Target, the bacterial TrpR-like protein YerC/YecD: MNAKLRTKETAMLCQAFLALEAEEECLAFFEDLLTVQELQSIAQRLAVAQLLDQGQTYEDIARLTGASSATISRVKRALAFGADGYRLVLDRLAKAR

Starting antibody Fv: VH: QVQLLESGAVLARPGTSVKISCKASGFGIRNVAIHWVKQRPGQGLEWIGGNIVYWDSTMYDPKFQGRVTITADTSTSTVFMELSSLRSEDTAVYYCARGKNMSLAYWGQGTLVTVSS VL: DIQMTQSPSSLSASVGDRVTITCKASQDIEGMVSWYQQKPEKAPKSLIYYASRLEDGVPSRFSGSGSGTDYTLTISSLQPEDFATYYCLQNYLSPLTFGGGTKVEIK

Modelled complex:
């Protein structure tokens, strides 16, 4: 874990995310917290990670998400060699009934 | 505990259609890609297409475009592949497979389709 | 379509041998290759993903390597249960394409 990520501010942010209980609460918090561009960028990276994980091609991922090949490659490396954050979330989403 | 269970073997006549089911257990199919793979007797593996319900995205190899339809029923956790205008070269085992880890990580047992005149 | 040229198409080896199987892609696929083992009358089993990452439960004698267009599956010390057919798969561009397979047989 990157030590620069362990601050009072990031700890509070993590607790805020853990306090959210429904999609509409998430969207309301995101609307206040993030610019539209920031939210779209974060959402795009997660979509790219999920589609990569599912065996989709660069061509299809770009078409579905609008992501550049540079973004897809960066997310690919994080999915394969990162801190396993994508792996954790994607596994939980796949188990959802 | 992840399982993909395919429907049973099919004998079909040329020019007809076959619809194969792939029932998922241990995961939800909404956010997961289900791919379909063909293997002719004694031959290698050939990708047919795939589907992700959440993205409303179905992809096909152009060689099968127009003859294959992949659909899903999330209420029964089942994905279907229908192949029409059957011909003798469609005699094969058809696998469904779940995407994970940038690969086809889990496979059904395969469905033998035999097309005979 | 991306062609995956797999070689050799077959090989004979003894238990304990080091086995190397290659796939050459017709263009750079940025490590988007996975490897599968298939025994007769059975579904394929995933071994290696993203060129070099080992699937859970796969013995450490299996390894993958490569970049760009050239990729390799290696079995460091062949075991009796490893006699099977092996396939590579690229998922960089649609349609997904498999290599032609490599049948590993007892010498």
């Amino acid at each position: 874990m990157n030590a620069k990520l362990r601050t009072k501010e990031t700890a509070m942010l993590c607790q805020a995310f853990l306090a959210l209980e429904a999609e509409e609460e998430c969207l309301a918090f995101f609307e206040d917290l993030l610019t539209v561009q920031e939210l779209q960028s974060i959402a795009q990276r997660l979509a790219v990670a999920q589609l990569l994980d599912q065996g989709q091609t660069y061509e299809d991922i770009a078409r579905l998400t609008g992501a550049s090949s540079a973004t897809i490659s960066r997310v690919k490396r994080a999915l394969a060699f990162g801190a396993d954050g994508y792996r954790l979330v994607l596994d939980r989403l796949a188990k959802a009934r | 505990q992840v399982q993909l269970l395919e429907s049973g073997a099919v004998l079909a006549r040329p020019g007809t259609s076959v619809k194969i089911s792939c029932k998922a257990s241990g995961f939800g199919i909404r956010n997961v890609a289900i791919h379909w793979v063909k293997q002719r007797p004694g031959q290698g593996l050939e990708w047919i297409g795939g589907n992700i319900v959440y993205w409303d995205s179905t992809m096909y190899d152009p060689k099968f475009q127009g003859r294959v339809t992949i659909t899903a029923d999330t209420s029964t956790s089942t994905v279907f592949m229908e192949l029409s205008s059957l011909r003798s070269e469609d005699t094969a085992v058809y696998y469904c497979a779940r995407g994970k880890n940038m690969s086809l990580a889990y496979w059904g047992q395969g469905t033998l389709v035999t097309v005979s005149s | 379509d991306i062609q995956m040229t797999q070689s050799p198409s077959s090989l004979s080896a003894s238990v304990g041998d080091r086995v190397t199987i290659t796939c050459k892609a017709s263009q750079d696929i940025e490590g988007m290759v996975s490897w599968y083992q298939q025994k007769p009358e059975k579904a394929p089993k995933s071994l290696i993903y993203y060129a070099s990452r080992l699937e859970d439960g796969v013995p450490s004698r299996f390894s993958g390597s490569g970049s760009g267009t050239d990729y390799t599956l290696t079995i460091s010390s062949l075991q009796p249960e490893d006699f099977a057919t092996y396939y590579c798969l690229q998922n960089y561009l649609s349609p997904l394409t498999f290599g032609g397979g490599t049948k590993v047989e007892i010498k």

The site centred on the target's D53 to Y58 stretch, which includes a short loop between helices. CDR-H3 lay against D53 and R87, CDR-H1 reached A94, and CDR-H2 covered L51 and L64, while the light chain met Y58, K76, A80 and F81. Antibody residues are marked VH or VL and numbered sequentially along each chain; unmarked residues belong to the target. All structures and effects here came from computational prediction, and real binding could differ.

The first variant was VH V32H/VL R53N. The valine had packed on A94, while the arginine lay against F81 and hydrogen bonded to the A80 backbone. The pair was predicted to be very harmful. Histidine still met A94, but asparagine hardly reached its partners, and VH G28 and VH G99 lost backbone hydrogen bonds. A bulkier residue may have displaced CDR-H1 while a shorter one loosened CDR-L2.

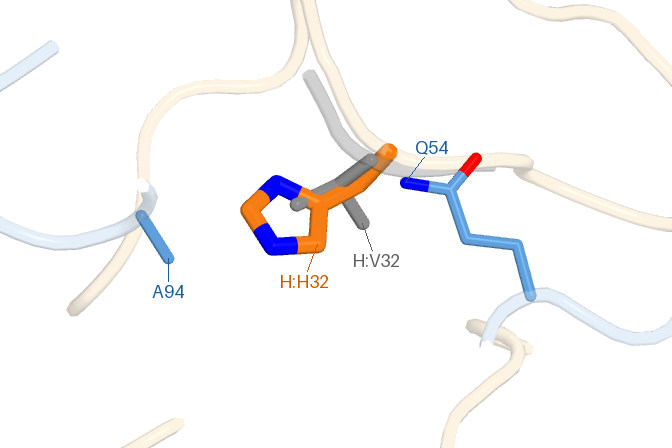
VH V32H near Q54 and A94, with the old side chain in gray, the new one in orange and target residues in blue. In every panel, a dashed line is a polar contact in that particular model; a bond that most other predictions lack is treated as absent in the text.

Next came VH N31D/VH A33Q/VL L96K. The asparagine's backbone had bonded to Q50, the alanine had packed on and bonded to Q54, and the leucine only grazed G55 and T57. This variant was expected to reduce affinity. Aspartate traded Q50 for a salt bridge with R97, glutamine added Q56, and lysine bonded to the G55 backbone. However, VH W55 left L64 and VH K100 lost its salt bridge with D91, so the new polar contacts may have cost more than they returned.

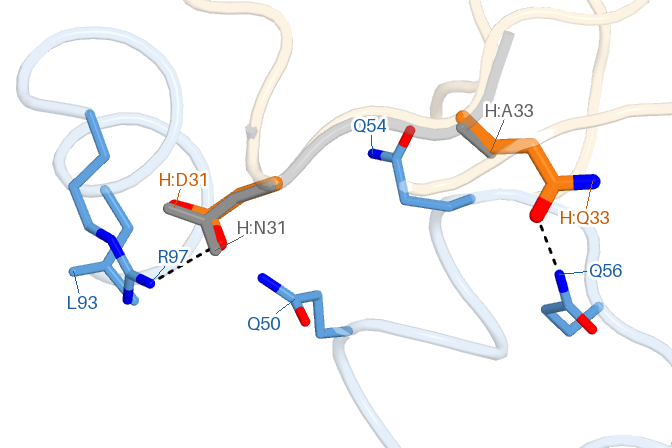
VH A33Q and VH N31D with Q50, Q54, Q56, L93 and R97.

VL N91D/Y92S/S94T reworked CDR-L3, where the asparagine bonded to the G55 backbone, the tyrosine packed on Y58, and the serine brushed T57 and D60. The prediction was that it would be harmful. Threonine gained hydrogen bonds to T57 and D60, but the G55 bond and the Y58 packing disappeared. Aspartate lacks asparagine's amide donor, and serine offers little surface to an aromatic ring, so either could have been responsible.

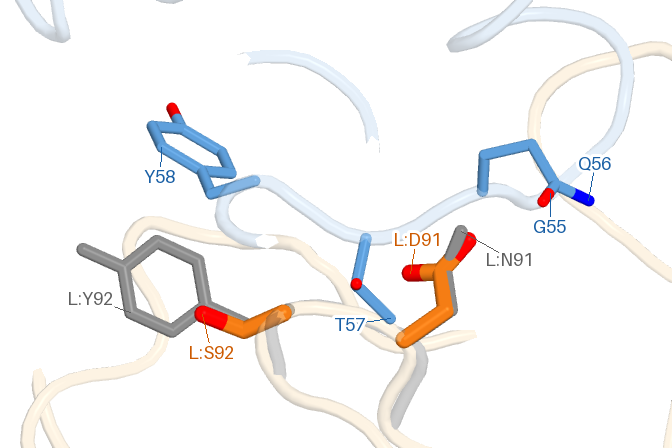
VL N91D and VL Y92S beside G55, Q56, T57 and Y58.

VH N31Y/VL Y92H changed the residue bonded to Q50 and the one resting on Y58. Together they were expected to enhance affinity, and this became the working design. The new tyrosine kept the Q50 bond and added packing on L93. Histidine preserved both the packing and the backbone bond with Y58, and CDR-L3 picked up E59, although a few contacts, including the D91 salt bridge, dropped out. Covering a hydrophobic leucine with a ring plausibly helped, but the two mutations were not tested separately here.

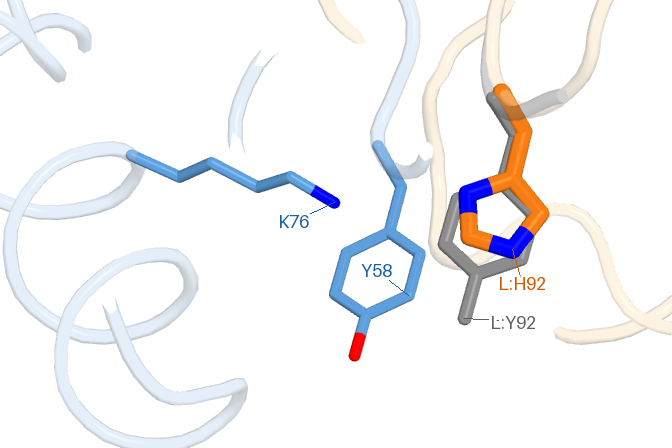
VL Y92H with Y58 and K76.

VH S57Q lengthened a CDR-H2 serine that scarcely touched R63 and L64. It was predicted to be harmless, with no clear gain, and was not kept. Glutamine bonded to R63 and packed on L64, but perhaps fixing a flexible polar side chain at the rim cost about as much as those contacts supplied.

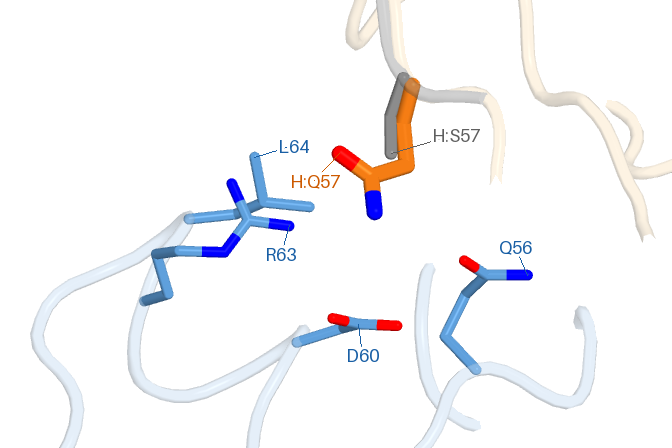
VH S57Q near Q56, D60, R63 and L64.

VH R30Y replaced a CDR-H1 arginine that had no stable contact with the target. This single mutation was predicted to be helpful and joined the working design. Tyrosine packed on R97, the target's C-terminal residue, and the backbones of VH I29 and VH Y30 both bonded to it. VH Y31 also reached R97, and the D91 salt bridge returned. An aromatic face suits arginine's flat guanidinium group, and removing a nearby positive charge may have let R97 settle there.

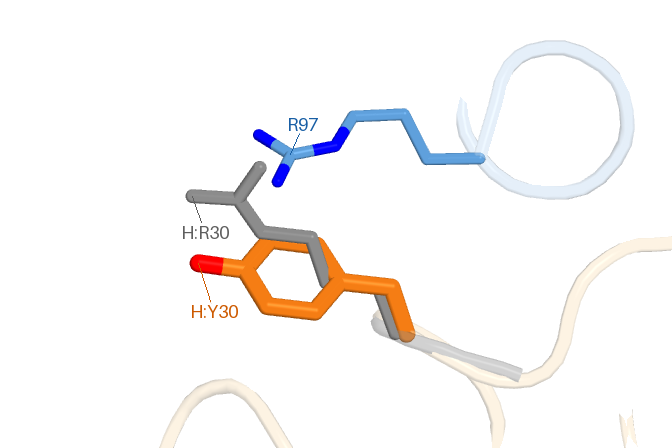
VH R30Y and R97.

In VH G28M/VL H92N, the glycine had made a backbone bond with A94 and the histidine had packed on Y58. Affinity was expected to fall. Both positions kept their backbone bonds, and methionine packed on K95 and R97, but VH I29 and VH Y30 lost their hold on R97. Asparagine also failed to pack on Y58. Methionine may have disturbed the C-terminal contacts, with the missing ring a second possible cost.

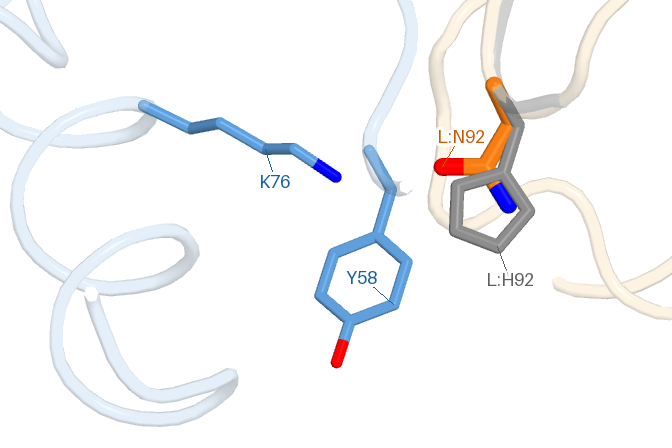
VL H92N with Y58 and K76.

VL H92W put a larger ring in place of the histidine on Y58. It was predicted to be harmless but no better, so histidine stayed. Tryptophan retained the Y58 contacts and reached I72, while the D91 salt bridge and the VH I29 bond to R97 were among the losses elsewhere. The position seemed to accept rings of different sizes without rewarding extra bulk.

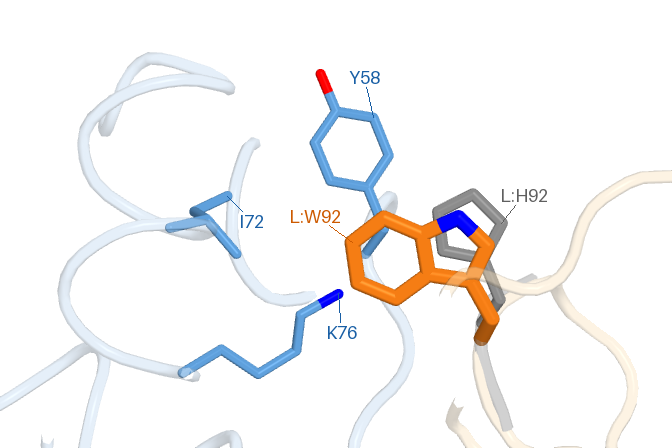
VL H92W among Y58, I72 and K76.

VH I52L/V53E/K100Y involved both CDR-H2 and CDR-H3. The isoleucine packed on Q56 and the valine had no lasting contact. The lysine formed the salt bridge with D91, but also lay against the like-charged R87. This variant was expected to enhance affinity, and all three mutations entered the working design. Leucine still packed on Q56 and glutamate made no steady contact. Tyrosine packed on and hydrogen bonded to both R87 and D91, keeping the backbone bond with D53. A neutral ring with a hydroxyl can serve both charges without repelling either, making it the likeliest contributor, though it was not isolated.

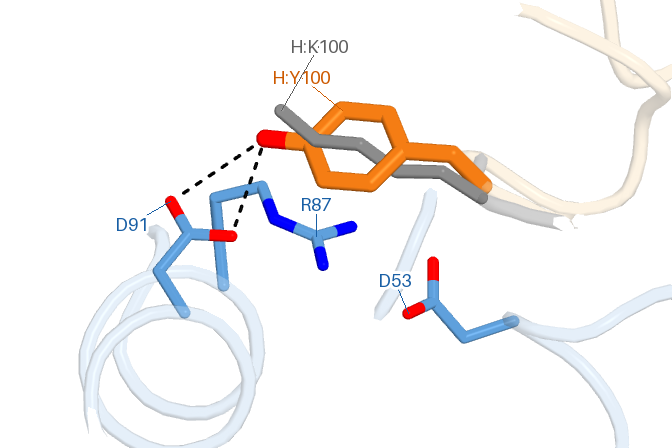
VH K100Y with D53, R87 and D91.

VH Y30Q/VH G99H/VL Y50F altered the ring on R97, a glycine whose backbone bonded to Q54, and a tyrosine lying across K76, A80 and F81. A large reduction in affinity was expected. Glutamine still packed on R97 but lost the backbone bond, while phenylalanine kept all the old packing. Histidine bonded to the D53 and G55 backbones, yet VH N101 and VH M102 each lost their backbone pairing with D53. Adding a side chain at the glycine probably pushed CDR-H3 out of position.

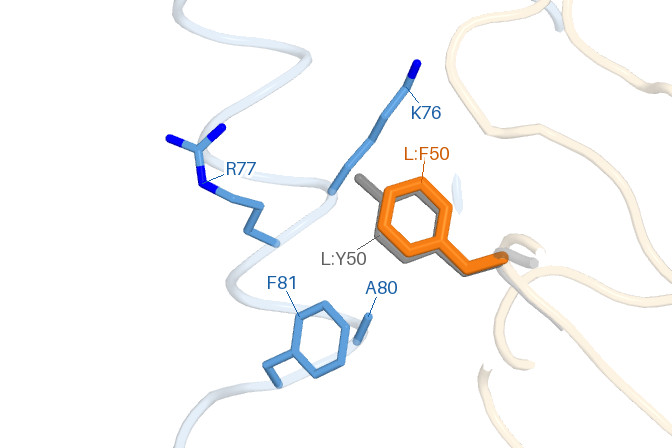
VL Y50F against K76, R77, A80 and F81.

VH I29A/VH Y100L/VL S52T combined mutations at two marginal contacts, with R97 and F81, and at the tyrosine spanning R87 and D91. It was predicted to be harmful. Alanine and threonine remained marginal, and leucine kept only the backbone bond with D53. With neither a ring nor a hydroxyl, leucine appeared poorly suited to this charged patch.

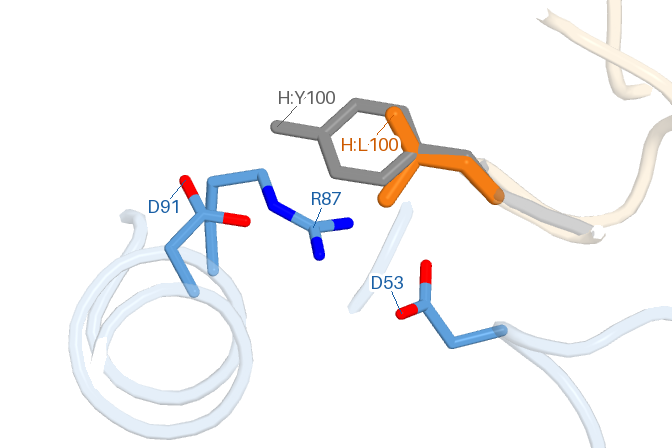
VH Y100L with D53, R87 and D91.

VH S57G/Y100R/N101Y changed a serine grazing Q56, the same tyrosine, and an asparagine that bonded to D53 and R87. This too was expected to reduce affinity. Glycine made no stable contact. Arginine formed a salt bridge with D91 but put positive charge back beside R87, and the new tyrosine kept the D53 bonds while merely packing on R87. Repulsion and the loss of both hydrogen bonds to R87 were plausible causes.

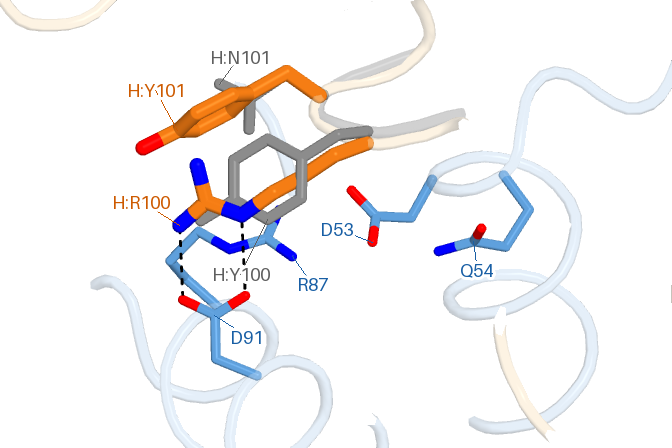
VH Y100R and VH N101Y with D53, Q54, R87 and D91.

VH Y30R/Y100L removed the rings that met R97 and the R87/D91 pair. The combination was predicted to be harmful. Arginine again found no stable partner, VH Y31 came away from R97, and leucine again held only D53 through its backbone. This fitted the earlier results at both positions, although their shares of the loss could not be separated.

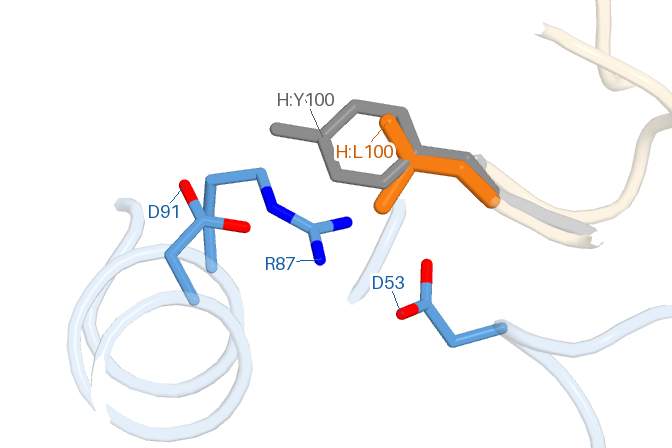
VH Y100L beside D53, R87 and D91.

VL L93P/L96F replaced one leucine that packed on E59 and another that lightly touched G55 and T57. The predicted harm was large. Phenylalanine packed on G55 and T57, but proline left E59, and the hydrogen bonds from VL N91 to G55 and VL S94 to E59 vanished. Proline's rigid backbone or phenylalanine's bulk may have reshaped CDR-L3.

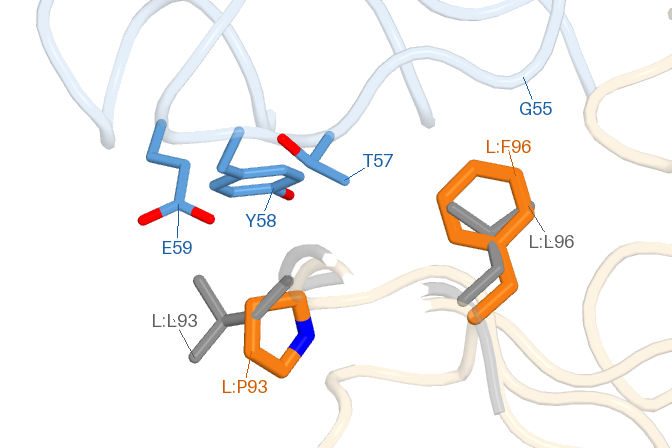
VL L96F and VL L93P with G55, T57, Y58 and E59.

VH L52Y/VH S103L/VL Y50W enlarged the leucine on Q56, a serine skimming D53, and the tyrosine on K76, A80 and F81. Affinity was expected to drop sharply. The new tyrosine added Q54 and tryptophan added R77, while the new leucine made no steady contact. Meanwhile VH W55 lost L64, VH M102 lost the target's L52, and VL R53 stopped packing on A80. The larger residues may have wedged their neighbours off the surface.

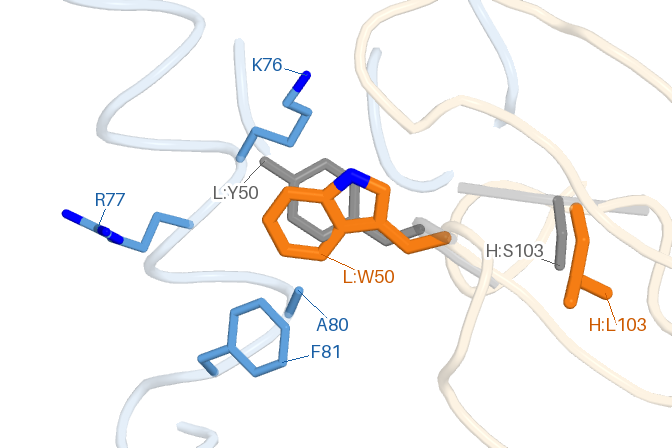
VL Y50W and VH S103L with K76, R77, A80 and F81.

VH Y31E swapped the ring packed on L93 and R97 for an acid. On its own it was predicted to be harmful. Glutamate kept the Q50 backbone bond and formed a salt bridge with R97, but the L93 packing was lost, as were the VH Y30 bond to R97 and the VH V32 contact with A94. As with aspartate earlier, an ion pair with the terminal arginine brought no net gain, suggesting that aromatic packing mattered more here.

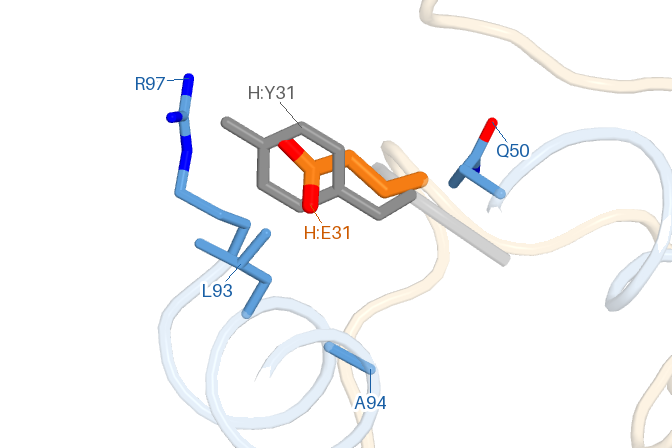
VH Y31E with Q50, L93, A94 and R97.

VH H35R/VL S52F/VL L93Y changed a histidine bonded to the Q54 backbone, a serine at the edge of F81, and the leucine on E59. It was expected to reduce affinity. Arginine kept the Q54 bond and added one to Q56, but phenylalanine found no stable partner, tyrosine only brushed T57 and E59, and VL S94 lost its E59 bond. That bond had also gone in the proline variant, so leucine may help hold CDR-L3 in place.

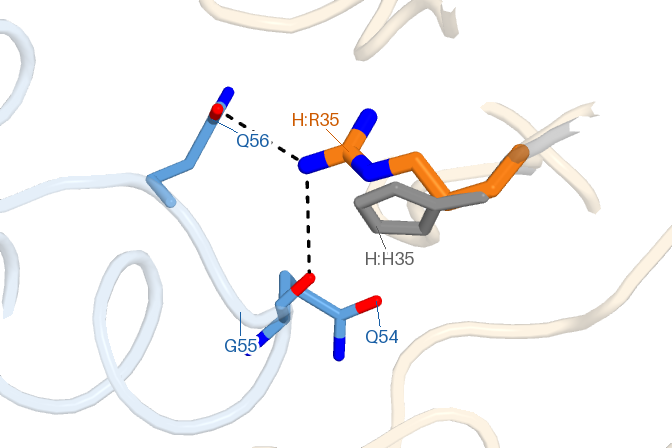
VH H35R with Q54, G55 and Q56.

The best design overall carried VH R30Y/N31Y/I52L/V53E/K100Y and VL Y92H. It was expected to have much higher affinity than the starting antibody, and its interface was modelled with confidence.

Final sequence: VH: QVQLLESGAVLARPGTSVKISCKASGFGIYYVAIHWVKQRPGQGLEWIGGNLEYWDSTMYDPKFQGRVTITADTSTSTVFMELSSLRSEDTAVYYCARGYNMSLAYWGQGTLVTVSS VL: DIQMTQSPSSLSASVGDRVTITCKASQDIEGMVSWYQQKPEKAPKSLIYYASRLEDGVPSRFSGSGSGTDYTLTISSLQPEDFATYYCLQNHLSPLTFGGGTKVEIK

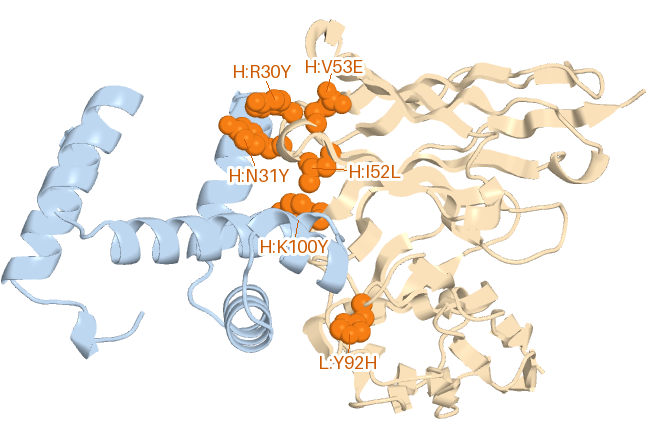
The whole final complex, with the target in pale blue, the antibody in pale orange and side chains that differ from the start as orange spheres.

For this target, the predictions favored a core of hydrogen bonds, largely involving backbone atoms: CDR-H3 on D53, VH A33, VH H35 and VH G99 on Q54, and CDR-L3 on G55, Y58 and E59. Around that core, they favored tyrosines at VH 30 and VH 31 for R97 and L93, the two positions best supported by single mutations. They also favored tyrosine at VH 100 for the R87/D91 pair and a ring at VL 92 for Y58. VH W55, VH M102 and VL Y50 supplied hydrophobic packing, with VL R53 reaching A80 and F81 and VL L93 resting on E59.

The predictions argued against positive charge beside R87 or R97, and against trading aromatic packing for a salt bridge. Variants that added bulk at VH 32, VH 99, VL 50 or VL 96, or proline at VL 93, fared especially badly, though always alongside other mutations. New contacts were generally a poor bargain when they came with the loss of existing backbone bonds or neighbouring packing.